# Reading a minibinder's interface with a Spo0A homolog

The surface this binder covers is a stretch of target helix, beginning with a pair of glycines, together with a neighboring loop and the start of another helix. The target is a stage 0 sporulation protein A homolog from unclassified Clostridia, possibly a single domain of it.

Target sequence: MEPRNVRVLVVDDQGGIRQLLQEILRSEDYDVKLASNGYEALGVIEGFNPHIIVIDMKMPGMNGLEVIREIKSRDIGHGVFIMMTAYGELEIVNEAASLGVKYYINKPFDIGDLLNLIKKIHSPDGSEKLNIS

The starting binder, 66 residues long, meets it with two helices: PTKEERKAKLVRDSLRLDGIRIRVAASFMRQARDDGGRAAEFLRNAQEVLDSLAFNMGRLPESLAQ

The predicted pose of the binder on its target:
């Protein structure tokens, strides 16, 4: 699938990181939207229907795990999650895995590694099938 | 690709991403200068981007050392 047809949502409360990821992903021709918190993310998901959701675990208010639970509970959005976690968050990673989250990246991270992971998810040889309607 | 070609691509990709980081940080710094009411927000954003740059530069020699 060509990058220009891949919709990516980035959810992070750090404004600098959000803007940086937007610029980098747009330079790779992805269609990118941003959310600064979990509540905003839920609204964006319904309207944007992202193929890939890059979501920070640690956010004030509704954290990344709570967003994932809410998406599953409401049966909205069928995008593939990439969870950004910190070292030592094994219990949270285990909970996310029980909800079907397969992709994780530890902060601080090499943005090149994030790009490679996104490419793996939408490539024809990838292990994930994008839900395109 | 040869070993040298793979290494050259890694350097090019890393420099391109660092260039984007520098551009984004500079944009936040200009916004901080131009909007004093939001300067702290813009400087915090710039710092987050510069921290990403510093992290990546600290790793570059190791990734090239192979």
């Amino acid at each position: 699938m060509e990058p220009r047809n891949v919709r990516v949502l980035v959810v992070d409360d750090q404004g600098g990181i959000r803007q940086l990821l937007q610029e980098i992903l747009r330079s790779e021709d992805y269609d990118v939207k941003l959310a600064s918190n979990g509540y905003e993310a839920l609204g964006v998901i319904e309207g944007f229907n992202p193929h890939i959701i890059v979501i920070d675990m640690k956010m004030p208010g509704m954290n990344g795990l709570e967003v994932i639970r809410e998406i599953k509970s409401r049966d909205i959005g069928h995008g593939v999650f990439i969870m950004m976690t910190a070292y030592g968050e094994l219990e949270i990673v285990n909970e996310a895995a029980s909800l079907g989250v397969k992709y994780y990246i530890n902060k601080p991270f090499d943005i090149g590694d994030l790009l490679n992971l996104i490419k793996k998810i939408h490539s024809p040889d990838g292990s994930e099938k994008l839900n395109i309607s | 690709p040869t070993k040298e070609e793979r290494k050259a691509k890694l350097v090019r990709d890393s420099l391109r991403l660092d260039g984007i980081r520098i551009r984004v940080a500079a944009s936040f710094m200009r916004q901080a200068r131009d909007d004093g009411g939001r300067a702290a927000e813009f400087l915090r954003n710039a710092q987050e981007v510069l921290d990403s740059l510093a992290f990546n530069m600290g790793r570059l020699p190791e990734s090239l050392a192979q």

All structures and outcomes here are computed, not measured. Each round mutates the binder and compares the result with the incumbent, the best design so far.

## Round 1: Phe28Leu

Problem: What does Phe28Leu do in the binder's first helix?

Solution: It is predicted to be neutral. Phenylalanine rests against target Gly16 and Gln19, while the smaller leucine reaches only Gln19. The ring's contact with Gly16 seems dispensable, but the starting design remains the incumbent.

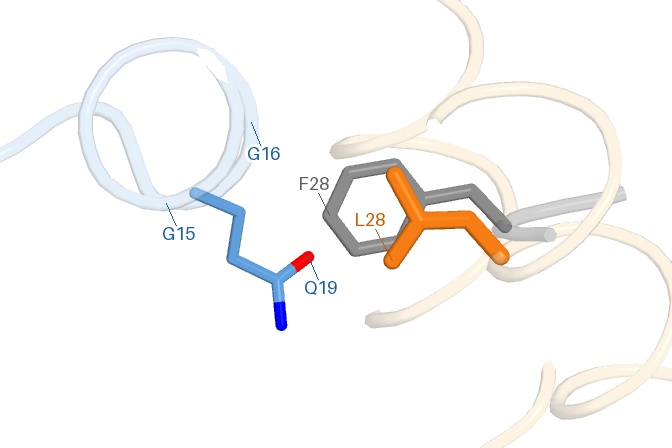
Phe28Leu, with the old side chain gray, the new one orange, and target Gly15, Gly16 and Gln19 blue. The close-ups each come from a single predicted structure, whose polar contacts are dashed; the text counts only contacts that most of the models share.

## Round 2: Asp13Glu and Glu48Gln

Problem: How do Asp13Glu, in the first helix, and Glu48Gln, in the second, fare together?

Solution: Predicted affinity rises, and both are carried forward. Like the glutamate before it, Gln48 lies against target Gln14, Gly16 and Ile17 and hydrogen-bonds to the Gly16 backbone. Asp13 has no lasting target contact, whereas Glu13 approaches the like-charged target Glu28. These contacts do not explain the gain, and neither mutation can claim it alone.

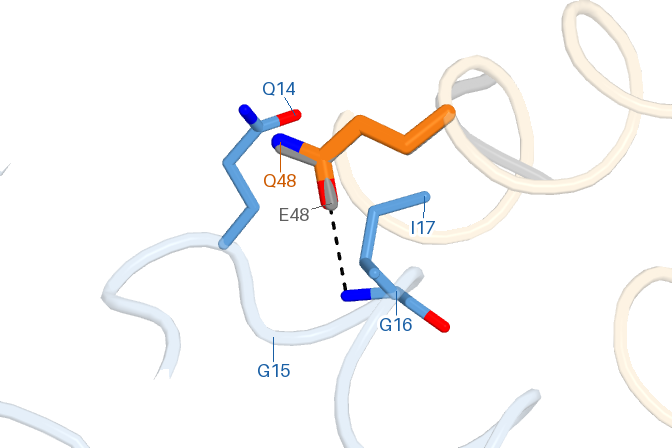
Glu48Gln beside target Gln14, Gly15, Gly16 and Ile17.

## Round 3: Gln48Met

Problem: What follows from Gln48Met?

Solution: The mutation is predicted to be harmful. Methionine still touches target Gln14 and Gly16 but loses Ile17 and the backbone hydrogen bond. Similar length apparently cannot make up for a missing polar tip, so Gln48 stays.

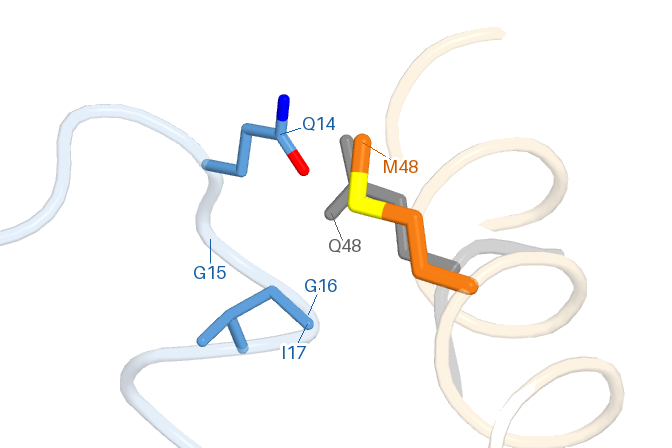
Gln48Met beside target Gln14, Gly15, Gly16 and Ile17.

## Round 4: Phe28Tyr and Gln48Asn

Problem: What happens when Phe28Tyr accompanies Gln48Asn?

Solution: Predicted affinity falls sharply, and the pair is dropped. One mutation adds a hydroxyl to the ring beside target Gly16 and Gln19; the other shortens the side chain bonded to Gly16. No reliable placement of the binder emerges, and this round cannot divide the blame.

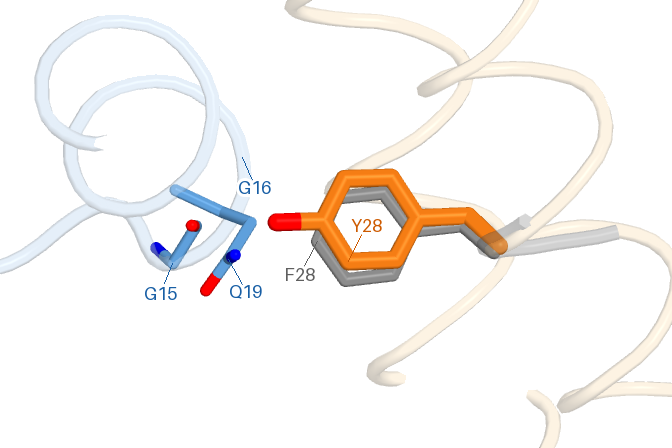
Phe28Tyr laid onto the earlier pose, near target Gly15, Gly16 and Gln19.

## Round 5: Ile20Met

Problem: How does the first helix respond to Ile20Met?

Solution: This is predicted to diminish binding, so isoleucine stays. Both residues contact target Glu23 and Ile24, and methionine also reaches Ser27. However, binder Val24 loses target Gln19, suggesting that the longer side chain disturbs nearby packing in this design.

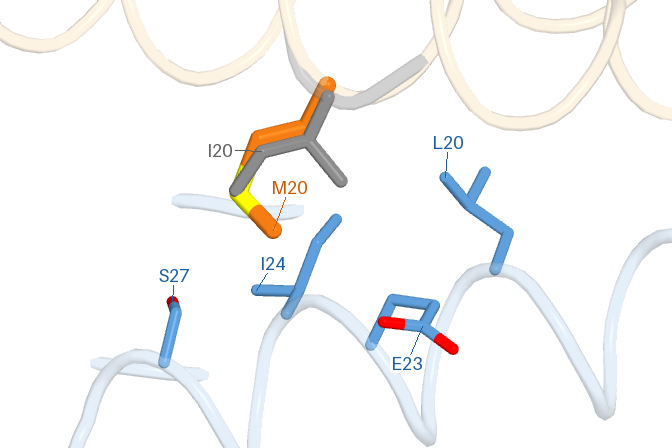
Ile20Met among target Leu20, Glu23, Ile24 and Ser27.

## Round 6: Ile20Gln

Problem: And Ile20Gln, at the same position?

Solution: Predicted affinity decreases steeply. Glutamine keeps target Ile24 and hydrogen-bonds to Ser27 but gives up Glu23. Binder Val24 again loses target Gln19, while binder Asn56 gains target Asp110. The new hydrogen bond probably cannot repay the cost of putting a polar amide against hydrophobic Ile24. The incumbent stands.

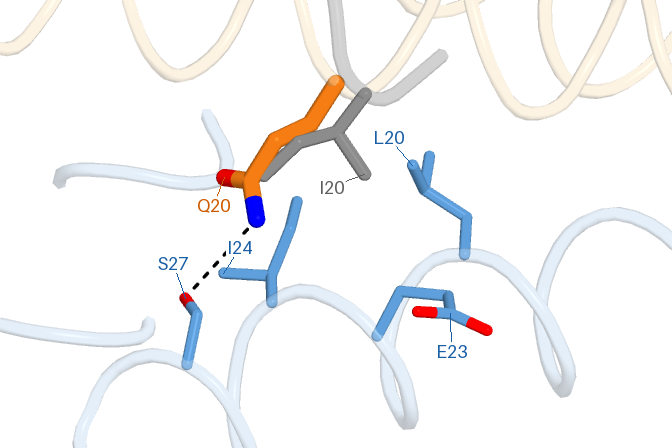
Ile20Gln among target Leu20, Glu23, Ile24 and Ser27.

## Round 7: Arg16Asn

Problem: What does Arg16Asn do in the first helix?

Solution: It is predicted to be strongly deleterious and is discarded. Arginine forms a salt bridge with target Glu28 and a hydrogen bond with Ser27. The variant has no dependable pose to inspect, but a short, neutral asparagine cannot supply that salt bridge.

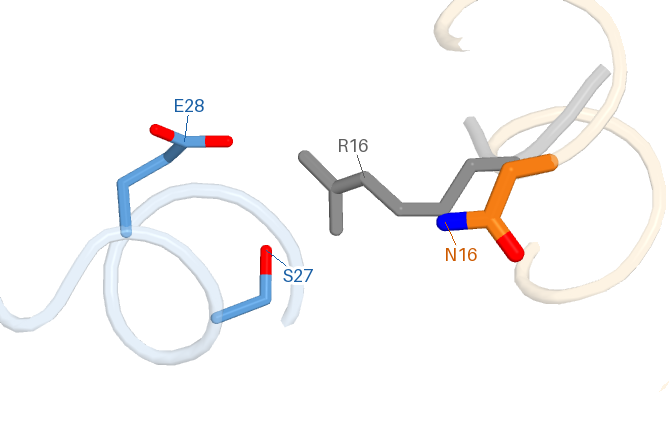
Arg16Asn laid onto the earlier pose, by target Ser27 and Glu28.

## Round 8: Arg16Phe

Problem: How does Arg16Phe compare with the incumbent?

Solution: Predicted affinity falls a long way, and the binding arrangement is again uncertain. Phenylalanine offers bulk, but no charge for target Glu28 and no hydrogen-bonding group for Ser27. Both replacements suggest that arginine's long reach and positive charge matter, and Arg16 stays.

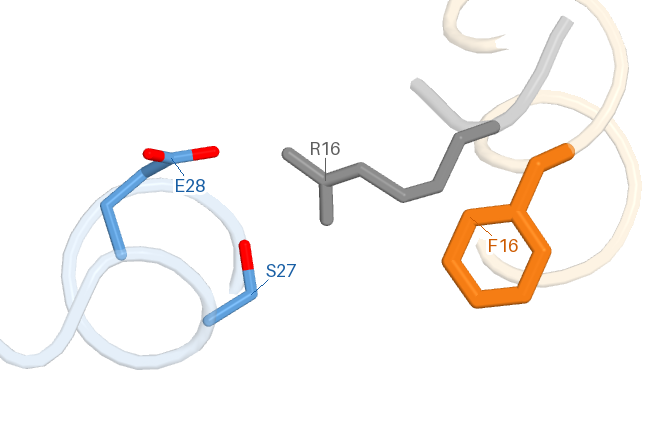
Arg16Phe laid onto the earlier pose, by target Ser27 and Glu28.

## Round 9: Gln48Asn

Problem: What does Gln48Asn do by itself?

Solution: It is predicted to diminish binding. Asparagine retains target Gln14, Gly16 and Ile17 but, being one carbon shorter, misses the hydrogen bond to the Gly16 backbone. Methionine lacks that bond too, making it the likely reason both trail glutamine, which stays. The larger loss in round 4 suggests that Phe28Tyr adds harm in that pairing.

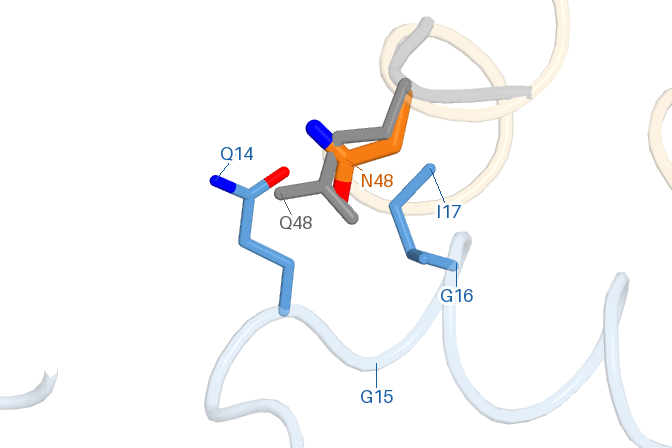
Gln48Asn beside target Gln14, Gly15, Gly16 and Ile17.

## Round 10: Asn45Tyr and Gln48Ile

Problem: What comes of combining Asn45Tyr and Gln48Ile in the second helix?

Solution: The pair is predicted to be very harmful and is set aside. Asn45 normally sits against target Gly15 and Gly16 and, like Gln48, hydrogen-bonds to the Gly16 backbone. The variant cannot be placed with confidence. Replacing both amides plausibly deprives the exposed backbone of its partners, though the separate effects are unknown.

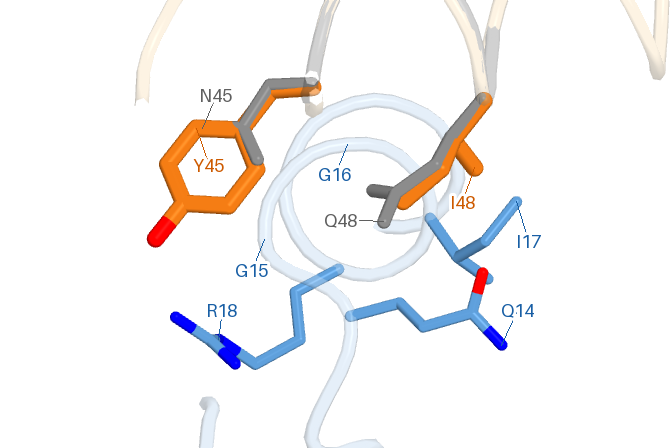
Asn45Tyr and Gln48Ile laid onto the earlier pose, near target Gln14 through Arg18.

## Round 11: Pro61Ala

Problem: What is the effect of Pro61Ala, late in the second helix?

Solution: It is predicted to boost binding greatly, giving a new incumbent. Neither residue holds a steady target contact, and binder Arg59 even loses its salt bridge with target Asp110, so the contacts offer no explanation. Proline lacks the backbone NH used in helical hydrogen bonding; alanine may steady the helix by restoring it.

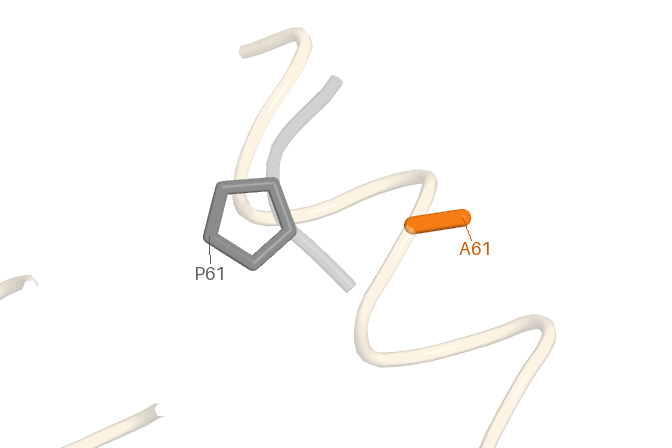
Pro61Ala, with the old binder laid onto the new pose and no target residue close enough to draw.

## Round 12: Asp18Tyr

Problem: What about Asp18Tyr, in the first helix?

Solution: Predicted affinity decreases, so Asp18 stays. Neither side chain engages the target consistently, although binder Asn56 gains contact with target Asp110. The contacts leave this loss unexplained.

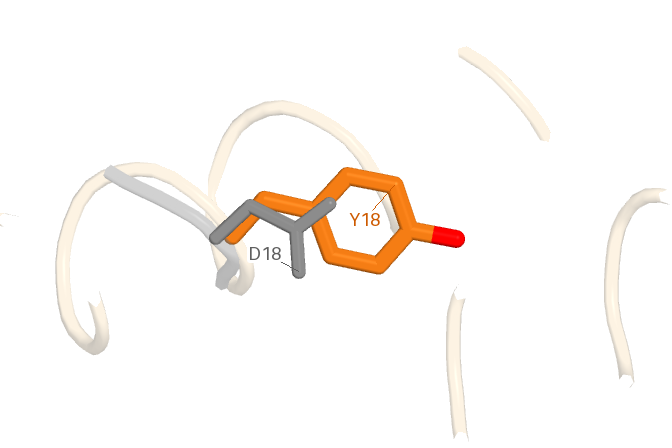
Asp18Tyr, with no target residue close enough to draw.

## Round 13: Arg21Phe

Problem: How does Arg21Phe fare in that same helix?

Solution: It is predicted to be beneficial and joins the incumbent. Arginine touches only target Leu20, whereas phenylalanine reaches Leu20, Ile24 and Ile111, a hydrophobic patch that presumably suits a ring better than a charge.

Elsewhere, binder Asn56 gains a hydrogen bond to the target Phe109 backbone and contact with Ile111, and binder Arg59 recovers its salt bridge with target Asp110. Binder Leu17 lets go of target Ile24.

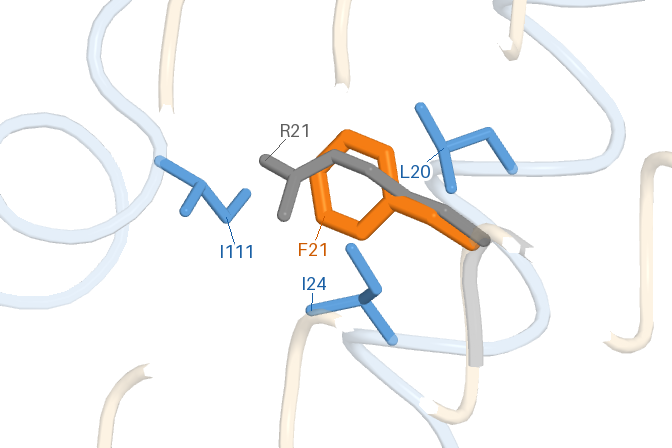
Arg21Phe against target Leu20, Ile24 and Ile111.

## Round 14: Ile20Met

Problem: What does Ile20Met do in the current incumbent?

Solution: Now it is predicted to be harmless, though without a gain, so Ile20 stays. Methionine again adds target Ser27 to Glu23 and Ile24. This time binder Val24 loses nothing, and binder Leu17 regains target Ile24. With Phe21 and Ala61 present, the interface seems to accommodate methionine: a mutation's effect can depend on its background.

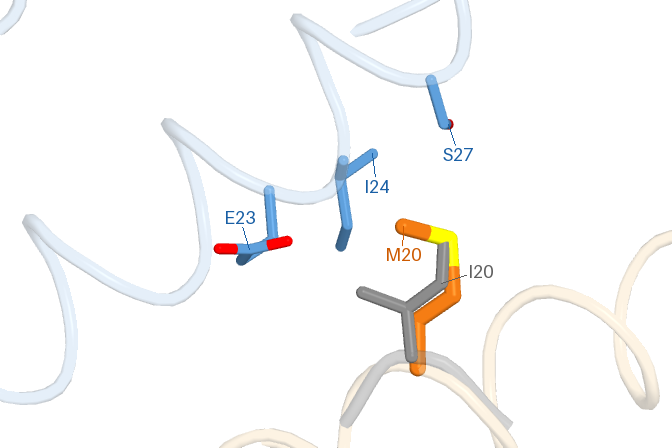
Ile20Met beside target Glu23, Ile24 and Ser27.

## Round 15: Val49Gln and Phe55Trp

Problem: What do Val49Gln and Phe55Trp do to the second helix's interface?

Solution: Predicted affinity falls heavily, no credible pose emerges, and neither mutation is kept. Val49 normally nestles against target Gly16 and Leu20, and Phe55 against Pro108 and Phe109. Added polarity at the first site or bulk at the second could be responsible; the pair does not tell us which.

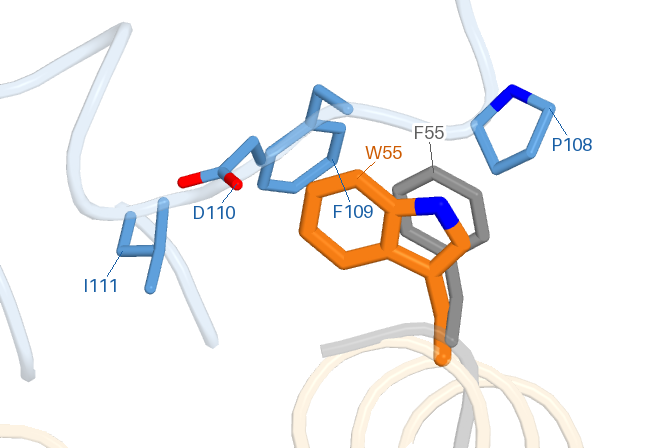
Phe55Trp laid onto the earlier pose, by target Pro108, Phe109, Asp110 and Ile111.

## Round 16: Phe28Lys and Asn56Gln

Problem: What results from Phe28Lys in the first helix with Asn56Gln in the second?

Solution: Together they are predicted to be severely deleterious, and the incumbent holds. Lysine puts a charge where phenylalanine meets target Gly16 and Gln19. Glutamine lengthens an asparagine that hydrogen-bonds to the backbones of target Phe109 and Ile111. Either could upset the fit, but the variant's pose is too uncertain to say.

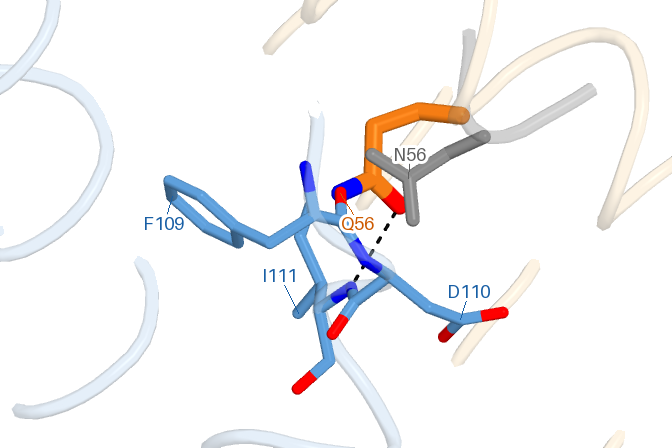
Asn56Gln near target Phe109, Asp110 and Ile111.

## The resulting design

The best design carries Asp13Glu, Arg21Phe, Glu48Gln and Pro61Ala. Its interface is confidently modelled, and its predicted affinity is far above that of the start.

Final sequence: PTKEERKAKLVRESLRLDGIFIRVAASFMRQARDDGGRAAEFLRNAQQVLDSLAFNMGRLAESLAQ

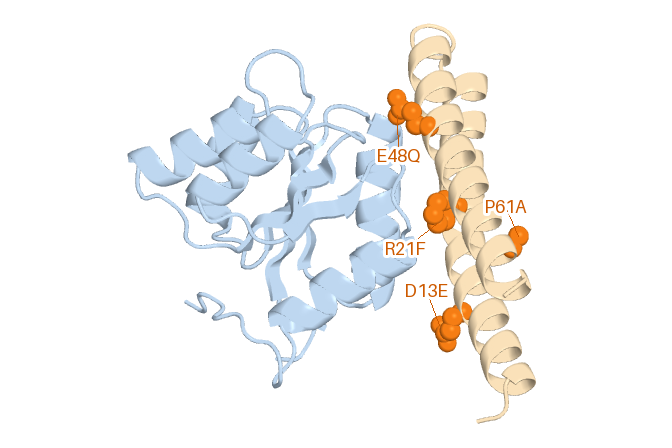
The final complex, with the target pale blue, the binder pale orange, and side chains that differ from the start as orange spheres.

## What this target wants

The predictions favor a hydrophobic center. Binder Phe21 covers target Leu20, Ile24 and Ile111, flanked by nonpolar Leu17, Ile20, Val24 and Val49. Binder Phe28, or leucine in the starting design, lies against target Gln19, and binder Phe55 meets target Pro108 and Phe109.

Around that center, they favor polar groups with the right reach. Binder Asn45 and Gln48 bond to the target Gly16 backbone, and binder Asn56 to the backbones of target Phe109 and Ile111. Binder Arg16 pairs with target Glu28, and binder Arg59 with target Asp110 and Asp113. The evidence is most direct for positions 16, 20, 21 and 48; the others are untested or mostly changed in pairs.

The predictions argue against removing the charge at binder position 16, making position 20 polar, and shortening position 48 or stripping its polar tip. Away from the interface, they disfavor tyrosine at 18 and strongly prefer alanine to proline at 61.